# Mutating a minibinder against a Roadblock/LAMTOR2 domain protein

Target, a Roadblock/LAMTOR2 domain-containing protein from unclassified Chloroflexota: MKEVQRIIRELGASEGFSTVVLTDASGLPMATSEDFEAAQALAAIVAEVLRVAQRAGERLDMTDLTEIMLLSQDAQRGVLYRQFQAGERHLVLAMVIQPNHAYWQATSQIIQQIQQLLWK

Starting minibinder, 85 residues: SRTFRIRVRYRRGRRVRIFDITATDDDDGDTHLLAILRFARDDGDGDLVVNDERVLRFDSDDGDPLATDLFELVRLFRRLFRLLS

Computed backbone of the complex, before any changes:
Amino acid sequence: MKEVQRIIRELGASEGFSTVVLTDASGLPMATSEDFEAAQALAAIVAEVLRVAQRAGERLDMTDLTEIMLLSQDAQRGVLYRQFQAGERHLVLAMVIQPNHAYWQATSQIIQQIQQLLWK
Amino acid sequence: SRTFRIRVRYRRGRRVRIFDITATDDDDGDTHLLAILRFARDDGDGDLVVNDERVLRFDSDDGDPLATDLFELVRLFRRLFRLLS
Repeated sequence: MKEVQRIIRELGASEGFSTVVLTDASGLPMATSEDFEAAQALAAIVAEVLRVAQRAGERLDMTDLTEIMLLSQDAQRGVLYRQFQAGERHLVLAMVIQPNHAYWQATSQIIQQIQQLLWK
Repeated sequence: SRTFRIRVRYRRGRRVRIFDITATDDDDGDTHLLAILRFARDDGDGDLVVNDERVLRFDSDDGDPLATDLFELVRLFRRLFRLLS
């Protein structure tokens, strides 16, 4: 867990990212960046967002949700939720991003590192 | 007008489904949804090949379960952005 917390803090400090939190599927925080208030806001809606998105996916005969990205022109900020599995754990990486920043490979690498650390 | 964009991605093997949702508030405060549903496939090189698209428009929640879910997503994310302000 200490290495996971370091990874999350480093991602939150990297260019194009600000608030980062790792949760389980219920939104229980496991690691956060230093912006605790925003991290709690991100975590607070995880369960509801996953539930609603899963229901929407059922109409498409698809329930394996991988990503929700939200962009707001007015706020000039984006929010990214990525769901993944690490061993038997169902985890969510939630973060505030800059909308024009390339996020996919950086977050995929972080997810892979977390998966390797928590693999069982 | 104010615009929110939401992308939701689902994957089963190489099959990928993407909702691209644009929520726009008009001058009266009513929210209109444009949803583009993309049916895609991962081609093995990490690129997505879109095979089909469907355009859906919702001016109000008319009881369609999909419309209800998409408006719910918009509401949740508007609340999140207010909390992040």

The binder's first strand pairs with the target strand spanning Thr66 to Ser72 and reaches the preceding loop. Its helix lies across that strand and the target's helical surface from Ala38 to Leu60. All structures and binding effects here are computed, and only experiments could confirm them. Each variant is made from the best design so far, the incumbent, and compared with it.

## R79Y

With R79Y, the binder's predicted hold on the target is essentially unchanged. Helix residue Arg79 forms a salt bridge with target Glu48, whereas tyrosine rests against target Ile45. The nonpolar contact may offset the lost charge pair. The starting design stays.

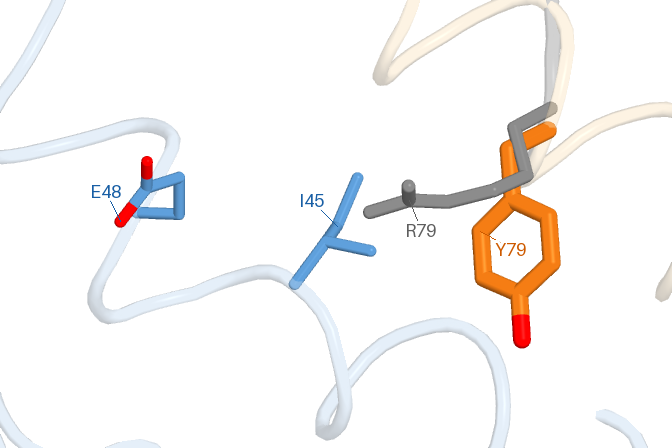
R79Y beside target Ile45 and Glu48, with the old side chain gray, the new one orange and target residues blue. In every panel, a dashed line is a polar contact in that particular model; only those that persist from model to model count as bonds in the text.

## L84K

Consider L84K: predicted affinity is lowered. Near the helix end, Leu84 sits against target Ala38 and Val96. Lysine gives up those contacts and brings a positive charge close to target Arg77, probably a poor exchange at this nonpolar patch. The mutation is dropped.

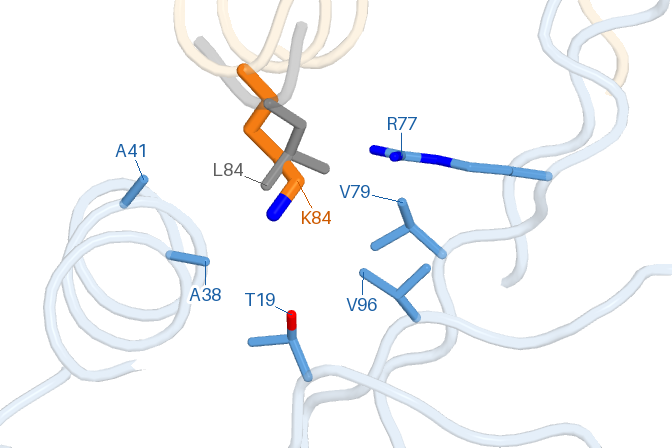
L84K among target Ala38, Arg77 and Val96.

## I6W, R7S, L66I and L84F

The modelled effect of I6W, R7S, L66I and L84F is a large loss of engagement. The binder shifts: Trp6 loses isoleucine's contact with target Leu70, Ser7 loses the backbone bond to target Met69, and Ile66 leaves target Ala56. Phe84 keeps leucine's contacts, which points to disrupted strand pairing, though no mutation is isolated. None is kept.

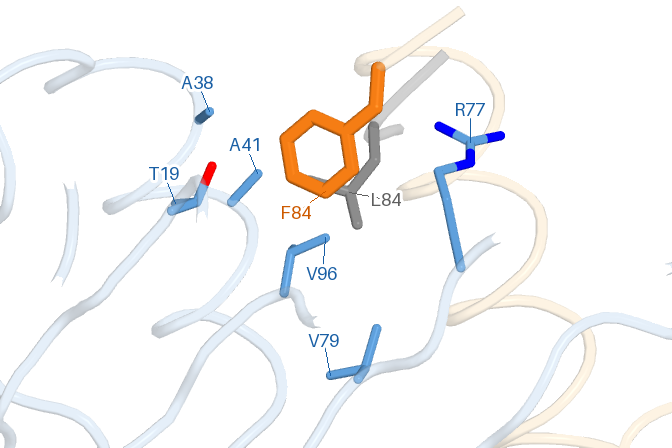
L84F near target Ala38, Arg77 and Val96.

## I6V, R9N, R17E and L37W

Given I6V, R9N, R17E and L37W, the binder is expected to bind far less strongly. It shifts again, and Val6 meets target Ile68 instead of Leu70. Asn9 loses the backbone bonds to target Thr66 and Glu67, Glu17 leaves target Met62, and Trp37 finds no lasting partner. Poorer strand pairing is again a likely cause, and the set is discarded.

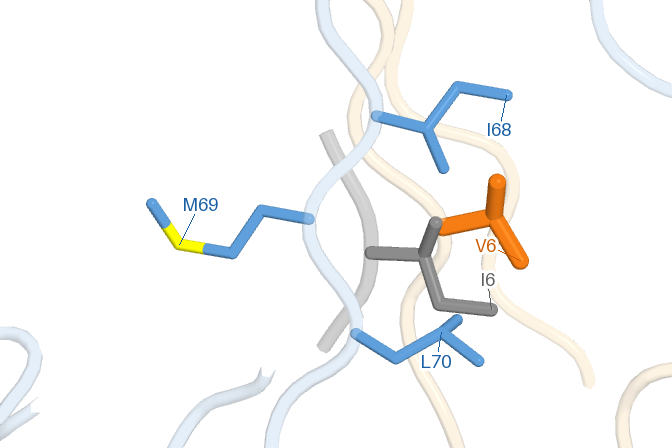
I6V beside target Ile68, Met69 and Leu70.

## R7I, R9H, L83T and L84V

The predicted outcome of R7I, R9H, L83T and L84V is no real change. Ile7 and His9 preserve the backbone pairing, although the salt bridge to target Glu67 goes. Thr83 still touches target Ala41, and Val84 retains target Val96. Pairing through the backbone may explain why neither arginine is needed. The incumbent stands.

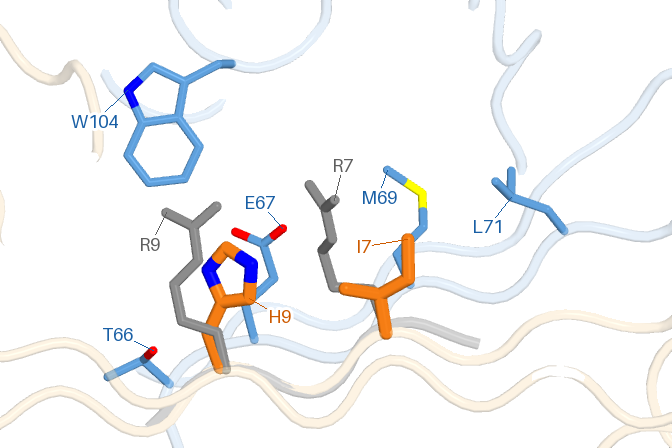
R9H and R7I along target Thr66, Glu67 and Met69.

## R7Q, Y10P, R17N and D64Q

Computed affinity following R7Q, Y10P, R17N and D64Q turns out far lower. No reliable placement of the binder emerges, so new contacts cannot be read. Binder Tyr10 normally nestles against target Gly57, Met62 and Leu65. Proline removes that ring and a backbone NH from the strand, making it a suspect without proof. All are dropped.

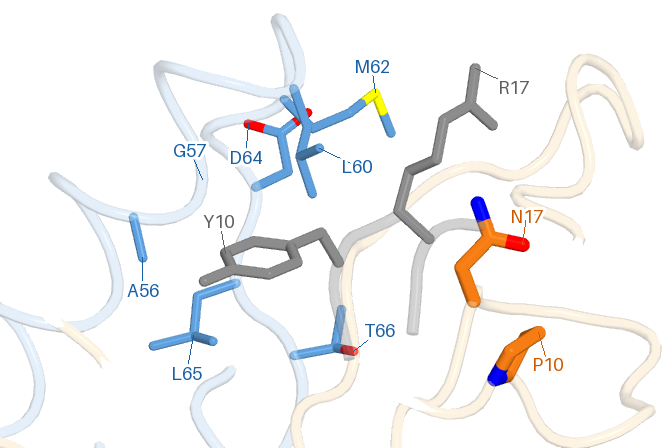
Y10P and R17N, overlaid on the earlier pose, near target Gly57, Met62 and Leu65.

## V8L

With V8L, the predicted hold tightens. Val8, in the first strand, touches target Ile68; leucine keeps that contact and also reaches Ala53 on the target helix. The longer side chain probably fills space between the target's strand and helix. Binder Leu73 also gains Ala53, and binder Glu72 pairs with target Arg55. This variant becomes the incumbent.

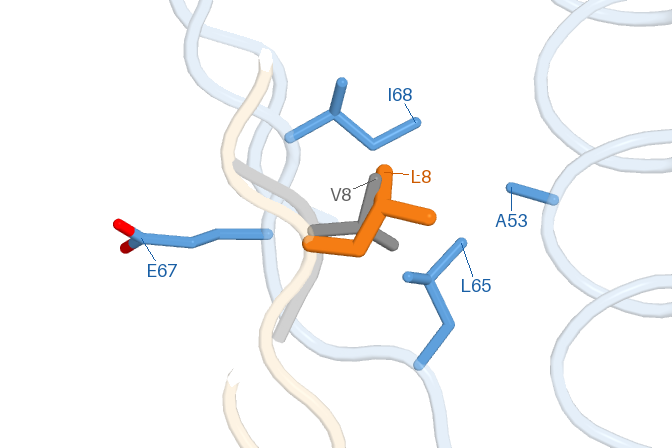
V8L between target Ala53 and Ile68.

## L8I, Y10F, L76I and F81L

Consider L8I, Y10F, L76I and F81L: predicted affinity is about level. Ile8 still spans target Ala53 and Ile68. Phe10 loses the hydroxyl's bond to the Ala53 backbone but keeps its loop contacts. On the helix, Ile76 trades target Val49 for Ile45 and Val52, while Leu81 keeps target Leu70. These hydrophobic swaps seem tolerated together, but are not adopted.

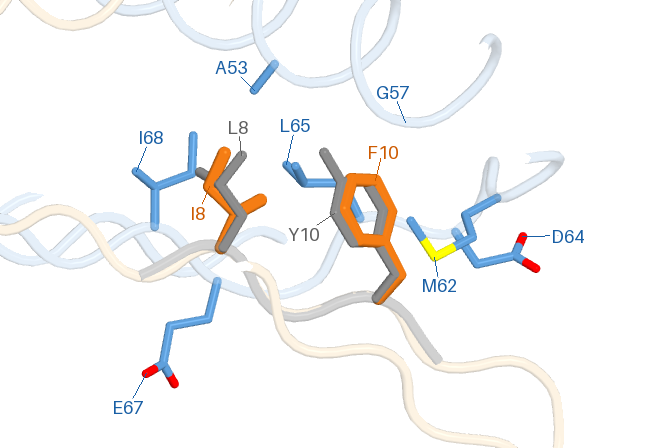
Y10F and L8I near target Ala53, Met62, Leu65 and Ile68.

## D69E, L83V and L84Q

The modelled effect of D69E, L83V and L84Q is sharply reduced engagement. Helix residue Asp69 pairs with target Arg55 and Arg59; glutamate keeps only the Arg55 bridge. Val83 loses target Ala41, and polar Gln84 only grazes target Val96. A loosened helix end would agree with L84K, although the causes cannot be separated. The set is discarded.

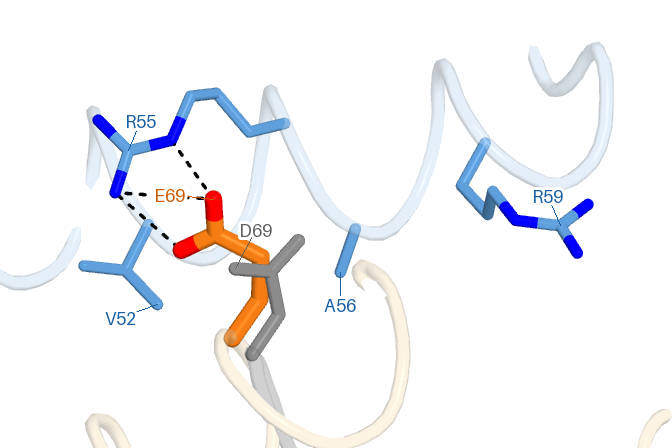
D69E facing target Arg55 and Arg59.

## D30R

Given D30R, the binder is expected to bind about as strongly. Neither residue at this third-strand position makes lasting contact with the target, which probably explains why reversing the charge matters little. The incumbent remains.

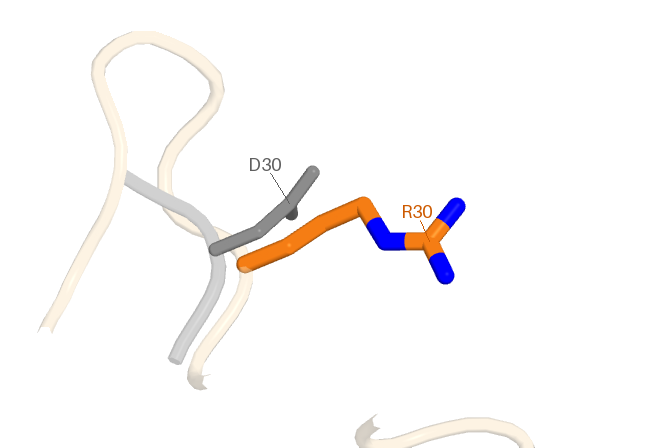
D30R, with no target residue near enough to draw.

## F4L, R5F, Y10F and L76I

The predicted outcome of F4L, R5F, Y10F and L76I is an improvement. Leu4 keeps target Ser72. Phe5 preserves the backbone bond to target Leu71 and adds contact with Met69. Phe10 again gives up its bond to target Ala53 while gaining Thr63, and Ile76 trades target Val49 for Ile45.

Y10F and L76I also appeared in a neutral variant, so the ring covering the nonpolar Met69 and Leu71 is a plausible source of the gain, though not an isolated one. All four mutations are carried forward.

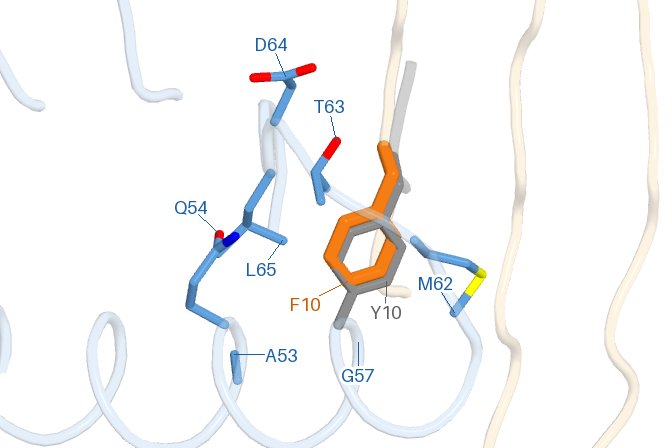
Y10F beside target Gly57, Met62, Thr63 and Leu65.

## T3I, F19I and F77L

Computed affinity following T3I, F19I and F77L turns out much the same. Ile3 loses threonine's hydrogen bonds to target Gln73, while Ile19 keeps target Leu60 and Met62. Leu77 retains target Val49 and Leu70 but not Ile45 or Ile68. New contacts from binder Arg11 and Arg12 to target Thr63 may compensate. The incumbent stays.

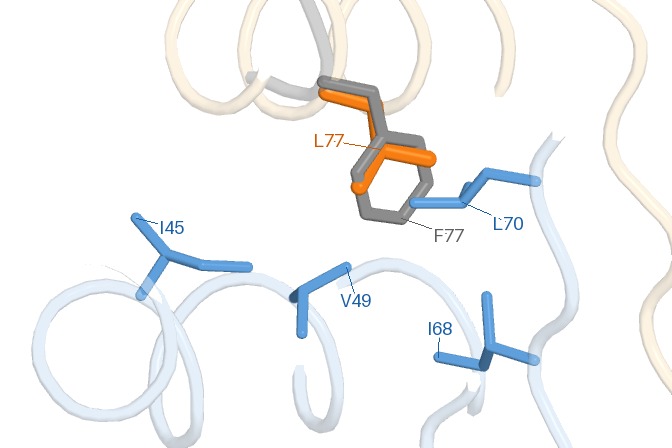
F77L among target Ile45, Val49, Ile68 and Leu70.

## L37A, L56F and F81L

With L37A, L56F and F81L, the predicted hold tightens. Ala37 still touches target Met62, and binder Phe39 now joins it. In the fourth strand, Phe56 reaches target Leu60, which Leu56 did not steadily do. Leu81 keeps target Leu70, Ser72 and Arg77 but releases Ala75 and Val79. Better hydrophobic cover of Leu60 and Met62 may explain the gain, which belongs to the set as a whole. This variant becomes the incumbent.

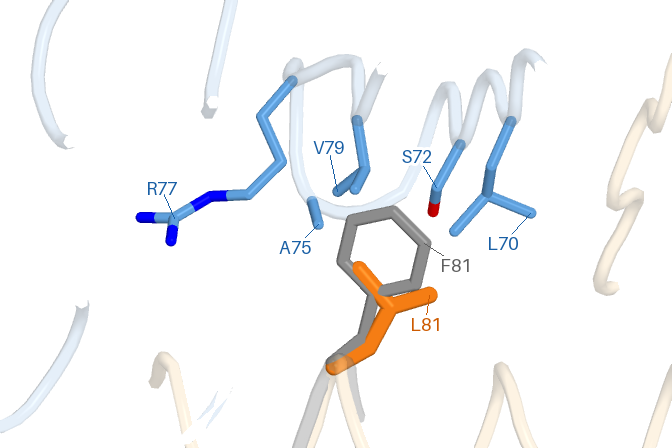
F81L near target Leu70, Ser72 and Arg77.

## L66M, F77I, R79T and L83F

Consider L66M, F77I, R79T and L83F: predicted affinity is neither clearly raised nor lowered. Met66 loses target Ala56, and Ile77 keeps only target Leu70 from phenylalanine's broad patch. Thr79 drops the bridge to target Glu48, and Phe83 merely brushes target Ala41. The contacts do not explain why these losses cost so little. Nothing is adopted.

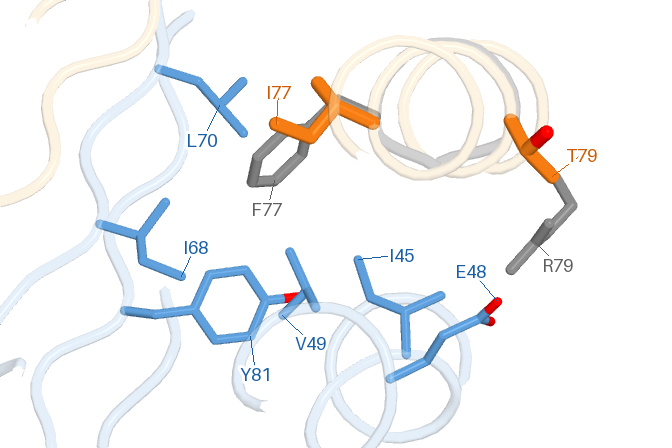
F77I and R79T near target Ile45, Glu48 and Leu70.

## L8G, R12Q, F77I and R79P

The modelled effect of L8G, R12Q, F77I and R79P is reduced engagement. Gly8 has no side chain to span target Ala53 and Ile68, and Gln12 loses a salt bridge to target Asp64. Ile77 and Pro79 shed the same contacts as in the preceding, neutral variant. Suspicion therefore falls on the emptied space at position 8, the lost Asp64 bridge or proline straining the helix. The set is dropped.

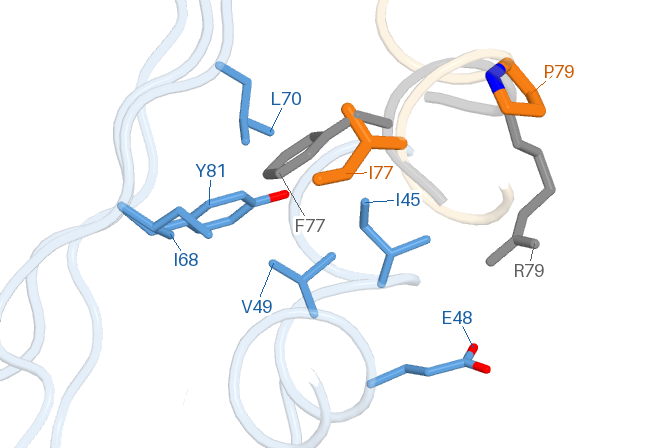
F77I and R79P near target Ile45, Glu48 and Leu70.

## R15Q

Given R15Q, the binder is expected to bind about as strongly. Arg15, in the second strand, hydrogen-bonds to target Thr63 and pairs with target Asp64; glutamine does neither. These polar contacts seem to add little, perhaps because water competes for them. Arg15 is retained.

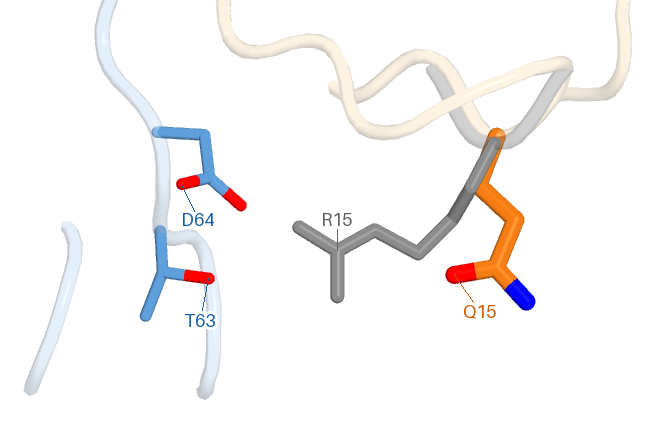
R15Q beside target Thr63 and Asp64.

## L4F, R9H and L81D

The predicted outcome of L4F, R9H and L81D is no real change. Phe4 keeps target Leu70 and Ser72, and His9 preserves the strand pairing. Asp81 exchanges nonpolar contact with Leu70 for a hydrogen bond to Ser72 and a salt bridge to target Arg77. Those partners may let this position accept a charge. The incumbent stands.

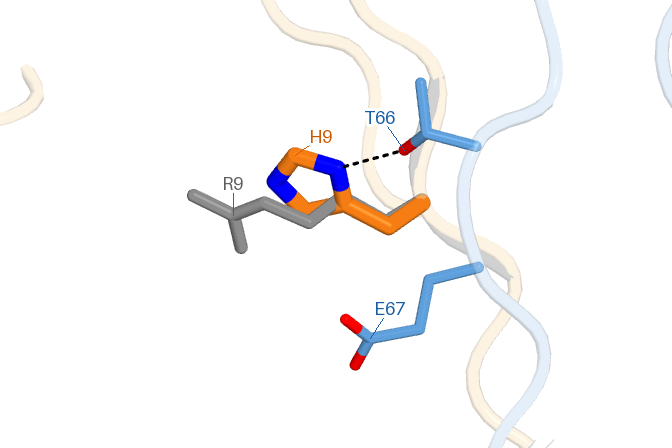
R9H beside target Thr66 and Glu67.

## D69L

Computed affinity following D69L turns out about the same. Leucine cannot form aspartate's salt bridges to target Arg55 and Arg59, but still lies against both and Ala56. Nonpolar contact may replace the charge pairs, which hints that the lost bridge alone did not cause the drop in the D69E variant. Asp69 stays.

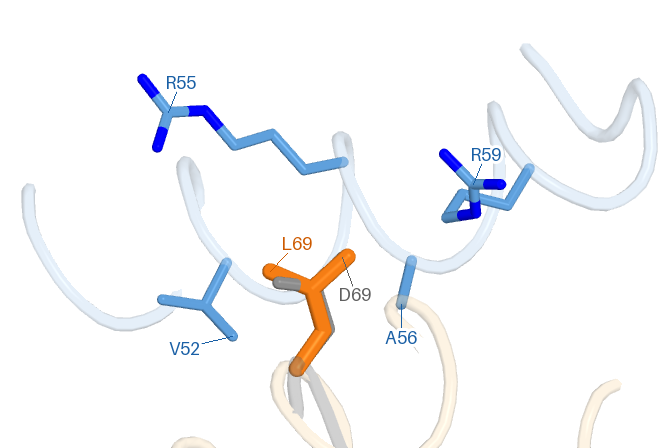
D69L against target Arg55, Ala56 and Arg59.

## I6M, F19Y and L83M

With I6M, F19Y and L83M, the predicted hold loosens. Met6 and Met83 keep target Leu70 and Ala41, respectively, but Tyr19 retains target Leu60 while losing Met62. Binder Leu8 also leaves target Ala53. A hydroxyl may sit poorly at the nonpolar loop patch, though the methionines could contribute. The set is discarded.

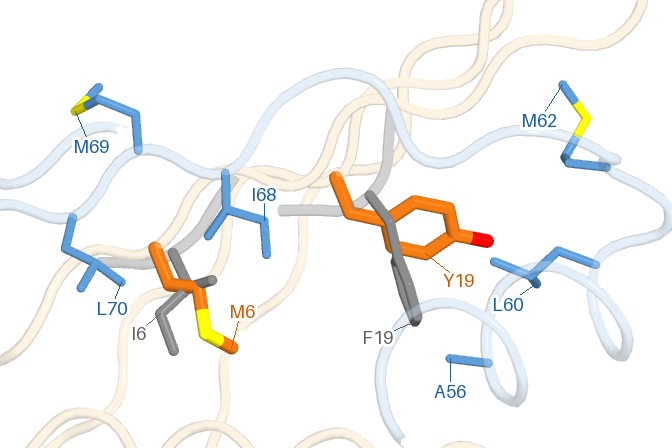
F19Y and I6M near target Leu60, Met62 and Leu70.

## The final design

The best design carries F4L, R5F, V8L, Y10F, L37A, L56F, L76I and F81L. It has a confidently modelled interface and is predicted to bind far better than the start.

Final sequence: SRTLFIRLRFRRGRRVRIFDITATDDDDGDTHLLAIARFARDDGDGDLVVNDERVFRFDSDDGDPLATDLFELVRIFRRLLRLLS

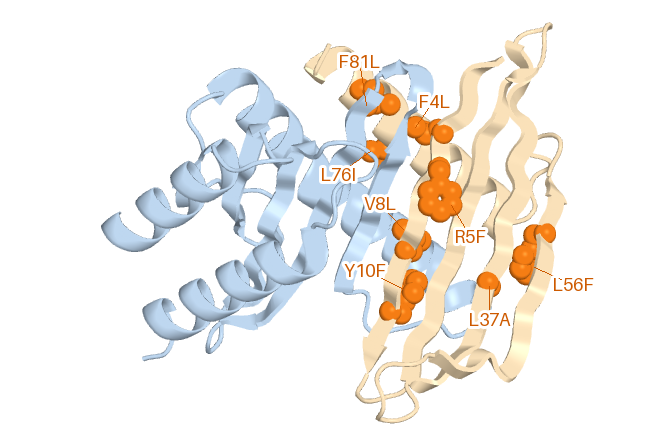
The final complex, with the target pale blue, the binder pale orange and side chains that differ from the start as orange spheres.

## What this target wants

The predictions favor a binder strand, positions 5 to 11, paired through its backbone with target Asp64 to Leu71. Leucine at binder position 8, bridging target Ala53 and Ile68, is the only gain traced to a single mutation. Aromatic rings suit position 10, against the target loop, and probably position 5, over target Met69 and Leu71. Nonpolar residues at 19, 39 and 56 cover target Leu60 and Met62.

The binder helix supplies hydrophobic contact through positions 73, 76, 77, 80 and 84, with some latitude in size. Salt bridges from positions 9, 15, 69 and 79 appear individually dispensable.

The predictions disfavor lysine at 84, beside target Arg77. On weaker evidence from combined mutations, they also argue against glutamine there, tryptophan at 6, glycine at 8, tyrosine at 19, proline at 10 or 79, and changes that break the strand pairing.